Biochemist: Which surface of the target does the binder cover? We have a ubiquitin-like domain-containing protein from Drosophila gunungcola and a helical minibinder of 94 residues.

Target: MAHQSKILWLFSEDGPHLQYHVIIDEPMAAYLKDKYAEAIGVSPSSLILVFDGKPIQDQDTFDSLAMDDDDIIDVLVS

Starting binder: DEALLALRGGRGRVSREELEAIIRRIRGVMNERFREIYALAPSRDPEVLRKARRRLSQLDKMRFMLAQADNPLAREVIREQDVVLEYLERRLAQ

The predicted pose of the binder on its target:
């Protein structure tokens, strides 16, 4: 069975805006934090991911948040 | 206040050619989202209108990304799309 993936963006006013592929029914927060943190040279633990005004939880998936292709996740750096 | 280039690849600076490819991708996504919002805007269903407003907020973020690129193609895209964006903002405002 093929895994379905979609594209989303991580957006920060003070940092780069980068697109990532995610598998739509897999938890994505740890993966996205790792990738974005590596890109900007910080610890993943310093990142909070926000979608539709709500922090993304560890168990959230693309599908569970009802995201669409090319949706944007906000990144807050603490 | 240096904004890090919005469209950099994260491991370093992207070439002008790579930057312009990303700008064209964003232009395409924005055009598709405009069509989606235009289709949703006549609805009387509050849930549909809330979706349209969320899409519009994402377009505002894409415009911000283009404005940070400091690139003539990005400025051209912003110029082309601001008329439509302003119309949709007014159409969906209460």
């Amino acid at each position: 069975m093929a895994h379905q993936s979609k594209i989303l963006w991580l957006f920060s006013e003070d940092g780069p805006h980068l697109q990532y592929h995610v598998i739509i029914d897999e938890p994505m927060a740890a993966y996205l934090k790792d990738k974005y943190a590596e890109a900007i040279g910080v610890s993943p633990s310093s990142l909070i991911l926000v979608f539709d005004g709500k922090p993304i939880q560890d168990q959230d998936t693309f599908d569970s948040l009802a995201m669409d292709d090319d949706d944007i996740i906000d990144v807050l750096v603490s | 206040d240096e904004a890090l280039l919005a469209l950099r690849g994260g491991r370093g600076r992207v070439s002008r050619e790579e930057l312009e490819a990303i700008i064209r991708r964003i232009r395409g996504v924005m055009n598709e989202r405009f069509r989606e919002i235009y289709a949703l805007a006549p609805s009387r269903d509050p849930e549909v209108l809330r979706k349209a407003r969320r899409r519009l907020s994402q377009l505002d973020k894409m415009r911000f990304m283009l404005a940070q690129a400091d690139n003539p193609l990005a400025r051209e895209v912003i110029r082309e799309q601001d008329v439509v964006l302003e119309y949709l903002e007014r159409r969906l405002a209460q």

Structural biologist: It covers a hydrophobic patch on the target's strands, formed by Trp9, Phe11 and Ile72, with His17 nearby. Alongside lie Asp52, Asp74 and an acidic loop running from Asp68 to Asp71. The binder's first two helices bring nonpolar side chains to the patch and basic ones to the aspartates. All the structures and binding changes here are computer predictions, not experimental observations.

Biochemist: With the starting binder as the current lead, what does R33G+R55K+F64M+M65A do?

Structural biologist: Predicted binding is reduced, and the mutant cannot be placed reliably. In the lead, both arginines pair with the target's acidic loop, Phe64 rests on target Phe11 and His17, and Met65 covers those residues and Trp9. Glycine removes a charge and alanine much of the hydrophobic cover, so both regions may suffer.

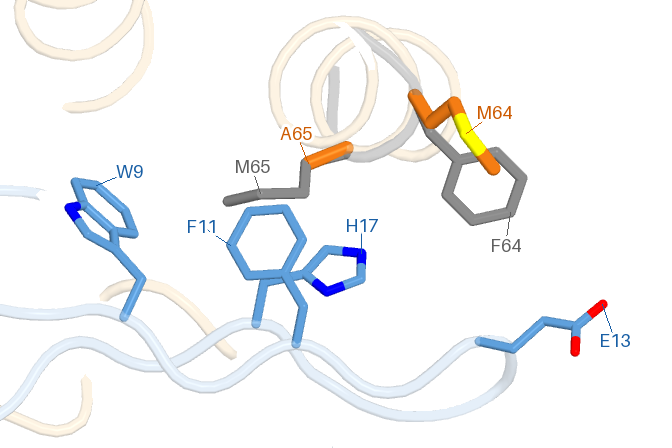
Binder substitutions M65A and F64M near target Trp9, Phe11 and His17, with old side chains gray, new ones orange and target residues blue. Each close-up shows one of several predicted models, with close polar atoms joined by dashes; the text follows the consensus of the predictions, so the two can differ.

Biochemist: And L7M+R8F+Q58R?

Structural biologist: It comes out behind in the prediction, with its position uncertain. The original residues make only glancing contacts: Leu7 with target His17, Arg8 with target Pro16, and Gln58 with target Phe51, Asp71 and Ile72. Arginine might seem suited to such acidic surroundings, and these contacts don't explain the decline.

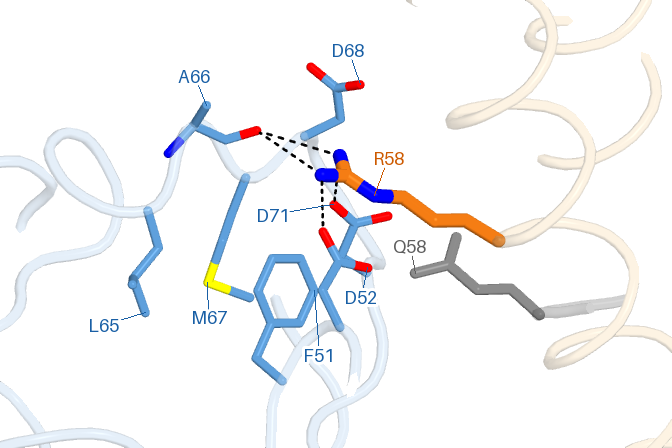
Q58R near target Phe51, Asp52 and Asp71.

Biochemist: What about L4F+M65Y?

Structural biologist: The pair is predicted to be deleterious and yields no trustworthy complex. Binder Leu4 has no lasting contact to lose, whereas Met65 lies across target Trp9, Phe11 and His17. A rigid tyrosine may fit those rings less well than flexible methionine, though its effect isn't isolated.

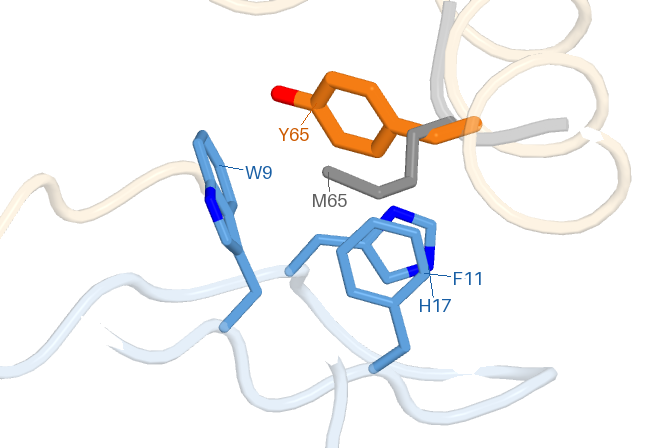
M65Y beside target Trp9, Phe11 and His17.

Biochemist: How does K51R+R55L+Q58E+M62Y fare?

Structural biologist: It is inferior by the score, again without a dependable arrangement. Leucine cannot keep Arg55's salt bridges to target Asp68 and Asp71, and Glu58 would put a negative charge near Asp71. Tyrosine also replaces the methionine touching target Ile72. Charge repulsion is plausible, but unproven.

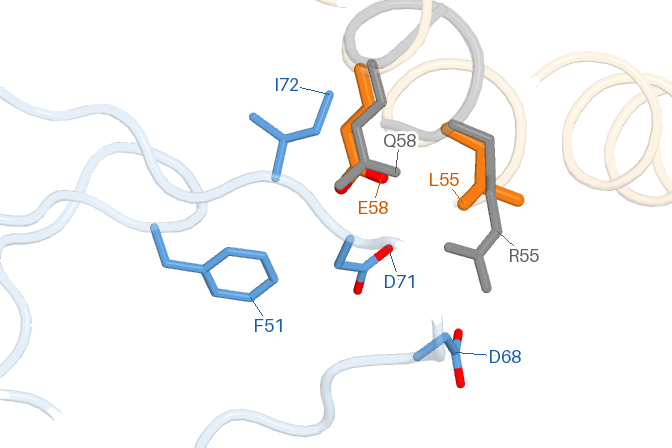
R55L and Q58E, overlaid on the earlier design's pose, near target Asp68, Asp71 and Ile72.

Biochemist: What happens with Q58N+M62F?

Structural biologist: Predicted binding is improved, making this the current lead. Where Gln58 only grazed the target, the shorter Asn58 hydrogen-bonds to Asp71 and sits against Ile72. Phe62 keeps methionine's contact with target Ile72 and also reaches Trp9. A neutral hydrogen-bond donor and a nonpolar ring seem to suit this boundary between acidic and hydrophobic surface, although binder Arg33 loses its salt bridge to target Asp71.

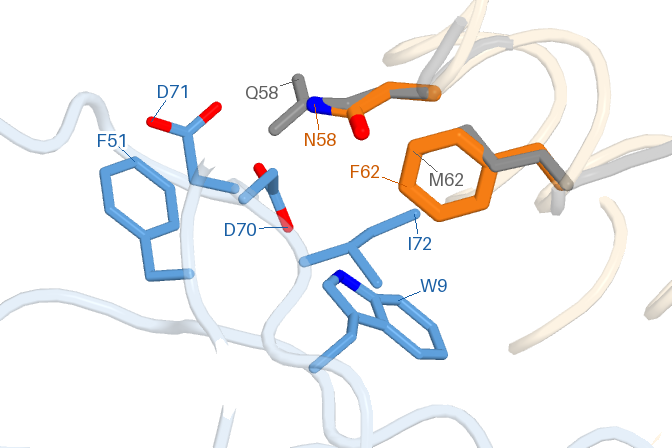
Q58N and M62F with target Trp9, Asp71 and Ile72.

Biochemist: From there, R8S+K61Y+F62M?

Structural biologist: It falls far behind in the prediction, and its placement is unclear. In the lead, Arg8 hydrogen-bonds to the target backbone at Glu13 and Gly15. Lys61 lays its hydrocarbon stem on target Phe11 and Ile72 while its charge pairs with Asp74, a pairing tyrosine cannot provide. Reverting Phe62 may also give up the contact with target Trp9.

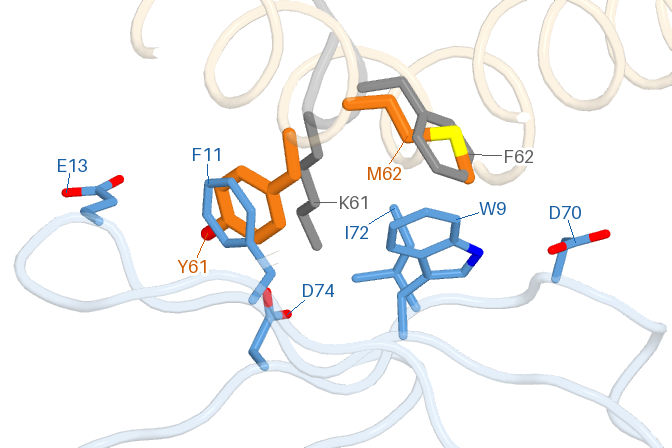
K61Y and F62M, superimposed on the earlier design's pose, near target Trp9, Phe11, Ile72 and Asp74.

Biochemist: What does I22L+R33Y+M65Y give?

Structural biologist: Predicted binding is reduced. Leu22 meets target Trp9 more fully than isoleucine did, and Tyr33 trades arginine's hydrogen bond to the target's Asp69 backbone for one to Asp70's backbone. But Tyr65 touches only target His17, giving up methionine's contacts with Trp9 and Phe11, which may be the main cost. Binder Arg54 and Phe64 lose contacts too.

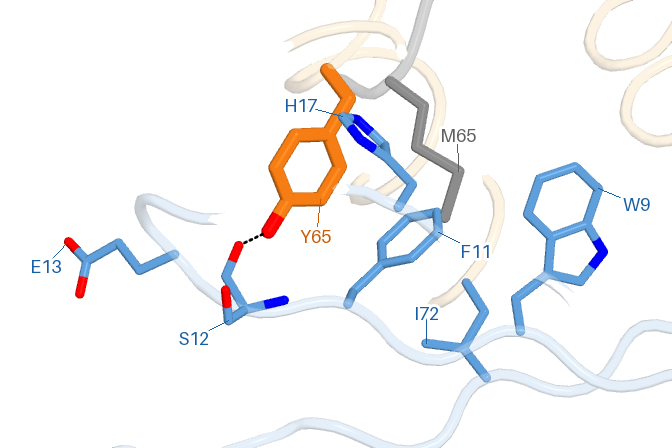
M65Y with target Trp9, Phe11 and His17.

Biochemist: And L5M+V29F+R54K?

Structural biologist: The combination is predicted to be strongly deleterious, with no convincing bound structure. Binder Leu5 only brushes target Pro16, but Val29 sits against target Asp70, where phenylalanine could be too bulky. Lysine keeps Arg54's charge, yet may not reproduce its salt bridge to target Asp52.

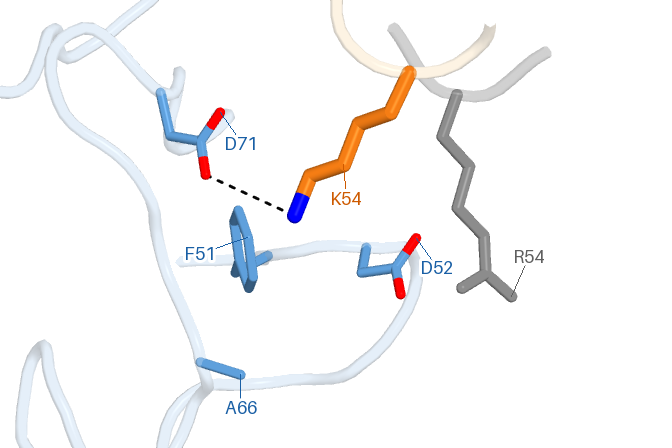
R54K near target Phe51, Asp52, Ala66 and Asp71.

Biochemist: How about V29T+R33A+K51R+R55L?

Structural biologist: This mutant comes out ahead in the prediction and becomes the current lead. Threonine, about valine's size, keeps the contact with target Asp70 and adds a hydrogen bond. Arg51 pairs with target Asp68, where lysine made no stable contact, and binder Arg25 gains a salt bridge to target Asp69. These gains apparently outweigh Ala33 and Leu55 letting go of the target and Arg54 losing its salt bridge to target Asp52. So K51R and R55L, both in an earlier losing mutant, are acceptable in this company.

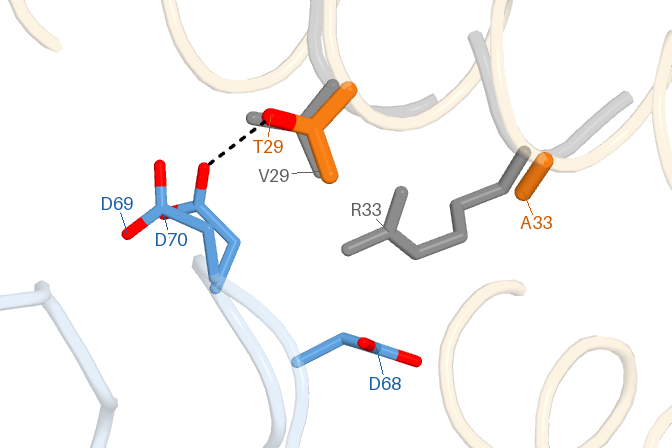
V29T and R33A beside target Asp68, Asp69 and Asp70.

Biochemist: What of L4I+A69F+E89D+R91Y?

Structural biologist: It is superior by the score and takes over as the current lead. Ile4 skims target Leu18 as well as Gln19, while the other substituted positions have no persistent contact before or after. Binder Arg54 regains its salt bridge to target Asp52 and hydrogen-bonds to the target's Ala66 backbone, but Arg25 and Arg51 lose their new salt bridges. The contacts offer no clear explanation.

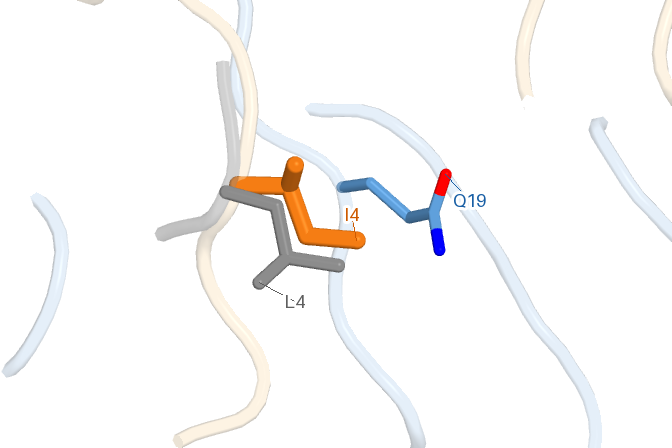
L4I near target Gln19.

Biochemist: Then A3Q+L5Y+K61L+M65Q?

Structural biologist: Predicted binding is sharply reduced, and the binder has no well-defined position. Leucine could offer Lys61's hydrophobic contact, but not its salt bridge to target Asp74. Glutamine puts a polar amide where Met65 meets the target's aromatic rings, and binder Leu5, which rests on target Trp9 in the lead, changes too. Any of these could contribute.

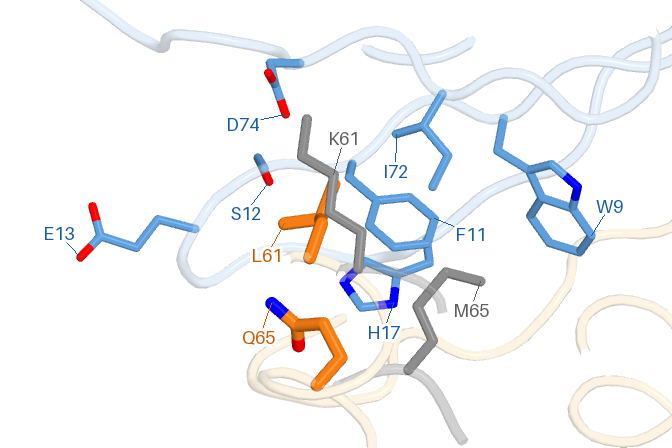
K61L and M65Q near target Trp9, Phe11, His17 and Asp74.

Biochemist: How does D1L+K61Q+F64W+M65F compare?

Structural biologist: It is far inferior by the score, and the modelled complex is unreliable. Once more the charge facing target Asp74 is removed, while larger rings at binder positions 64 and 65 may crowd target Phe11 and His17. Each Lys61 replacement so far accompanies a large predicted loss, though always alongside other substitutions.

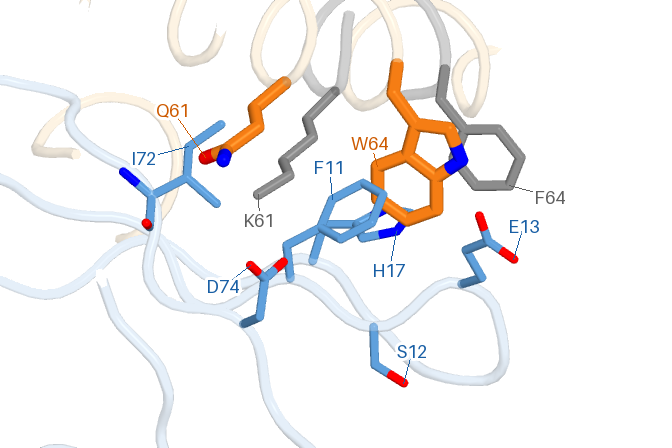
K61Q and F64W, laid onto the earlier design's pose, near target Phe11, His17 and Asp74.

Biochemist: What about I4T+L7Y+A33K?

Structural biologist: These are predicted to be beneficial, and the mutant is now the current lead. Where alanine made no lasting contact, Lys33 lies against target Asp68, hydrogen-bonds to Asp69's backbone and forms a salt bridge with Asp71. Thr4 remains marginal and Tyr7 drops leucine's contact with target His17, so the long, positive lysine is the likeliest contributor. Elsewhere, binder Arg25 regains target Asp69, and Phe62 picks up target Phe11 as Phe64 releases it.

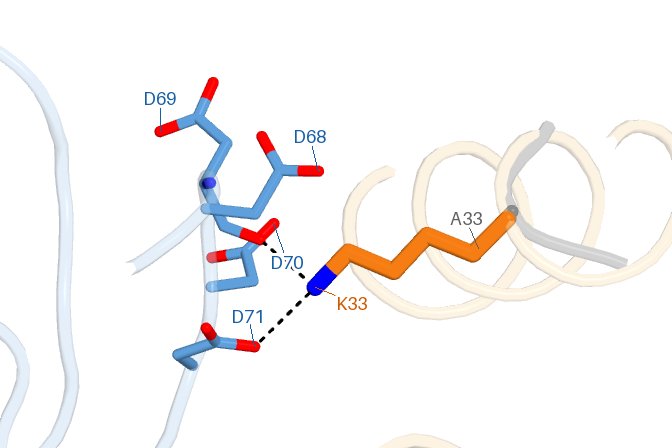
A33K at the target loop from Asp68 to Asp71.

Biochemist: And K33R+L40E+N58Q+D89E?

Structural biologist: It comes out well behind in the prediction, despite similar contacts. Arg33 keeps lysine's hydrogen bond and salt bridge, losing only the contact with target Asp68, and Gln58 matches asparagine's contacts. Binder Arg54 loses its hydrogen bond to target Ala66, while positions 40 and 89 stay out of the interface. Glu40 could disturb the binder's own fold or repel this acidic target, but the contacts don't account for so large a drop.

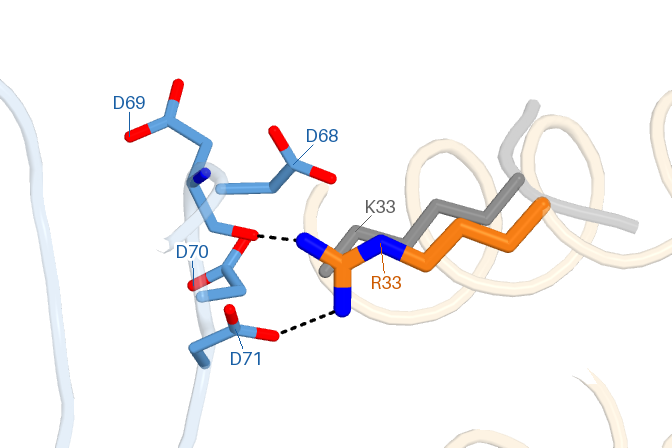
K33R beside target Asp68, Asp69, Asp70 and Asp71.

Biochemist: What does R8Q+K33A do?

Structural biologist: Predicted binding is reduced. Gln8 gives up only a faint contact with target Pro16, whereas Ala33 forfeits everything lysine did at the acidic loop. Binder Arg54 gains a salt bridge to target Asp68, apparently not enough to compensate. An earlier lead managed with alanine here, so lysine looks helpful without being essential.

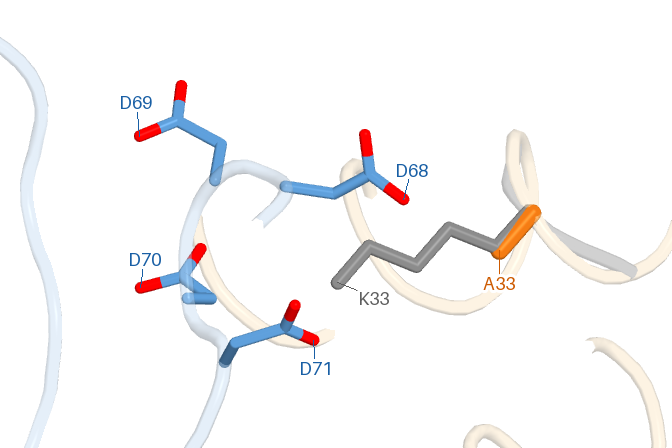
K33A facing the target loop from Asp68 to Asp71.

Biochemist: And T4I+I22V+F64P+M65T?

Structural biologist: The set is predicted to be deleterious, so the current lead stays. Ile4 settles against target Leu18 and Val22 still meets target Trp9. However, Pro64 loses phenylalanine's contact with target His17 and may distort the binder's helix. Thr65 hydrogen-bonds to His17 but no longer reaches target Trp9 or Phe11, and the new bond probably doesn't repay that lost cover.

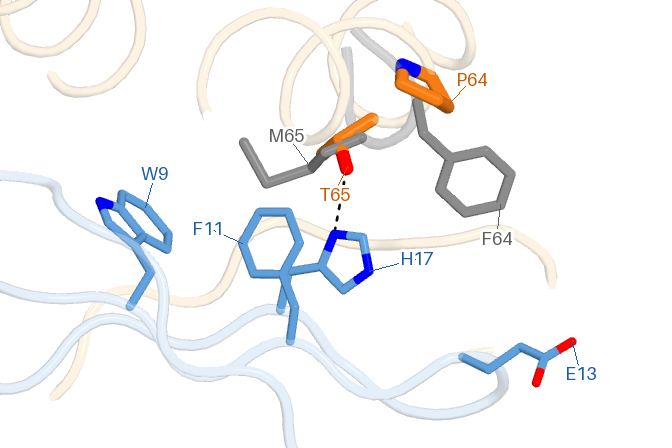
M65T and F64P near target Trp9, Phe11 and His17.

Biochemist: Which design is best overall?

Structural biologist: The lead reached with I4T+L7Y+A33K. Relative to the start, it carries L4T+L7Y+V29T+R33K+K51R+R55L+Q58N+M62F+A69F+E89D+R91Y. Its predicted binding is greatly improved, and its interface is modelled with confidence.

Final binder: DEATLAYRGGRGRVSREELEAIIRRIRGTMNEKFREIYALAPSRDPEVLRRARRLLSNLDKFRFMLAQFDNPLAREVIREQDVVLEYLDRYLAQ

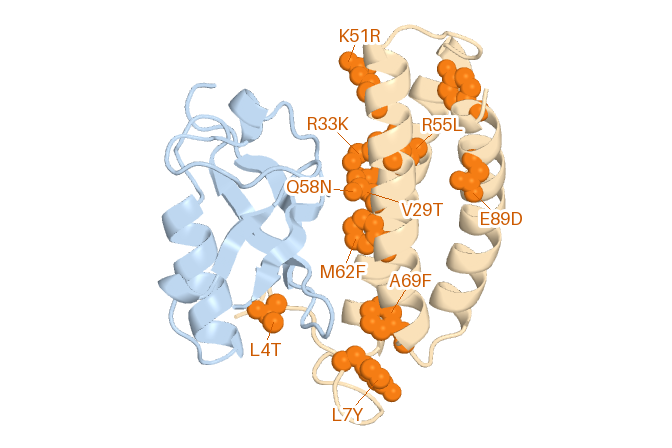
The whole final complex, with the target pale blue, the binder pale orange and side chains that differ from the start as orange spheres.

Biochemist: So what does this target want from a binder?

Structural biologist: The predictions favor nonpolar cover for the target's Trp9, Phe11, Ile72 and His17, supplied by binder Ile22, Ile26, Phe62, Phe64 and the flexible Met65. They favor long, positive side chains facing the target's aspartates: Arg25 for Asp69 and Asp70, Lys33 for Asp71, Arg54 for Asp52 and Asp71, and Lys61 for Asp74. Small, neutral hydrogen-bond donors fit close in, with binder Thr29 at target Asp70 and Asn58 at target Asp71.

Since substitutions always come in groups, the cautions are inferences. On the binder, the predictions argue against removing Lys61's charge, exchanging Met65 for small, polar or aromatic residues, and putting bulk at position 29, a charge at 58 or proline at 64.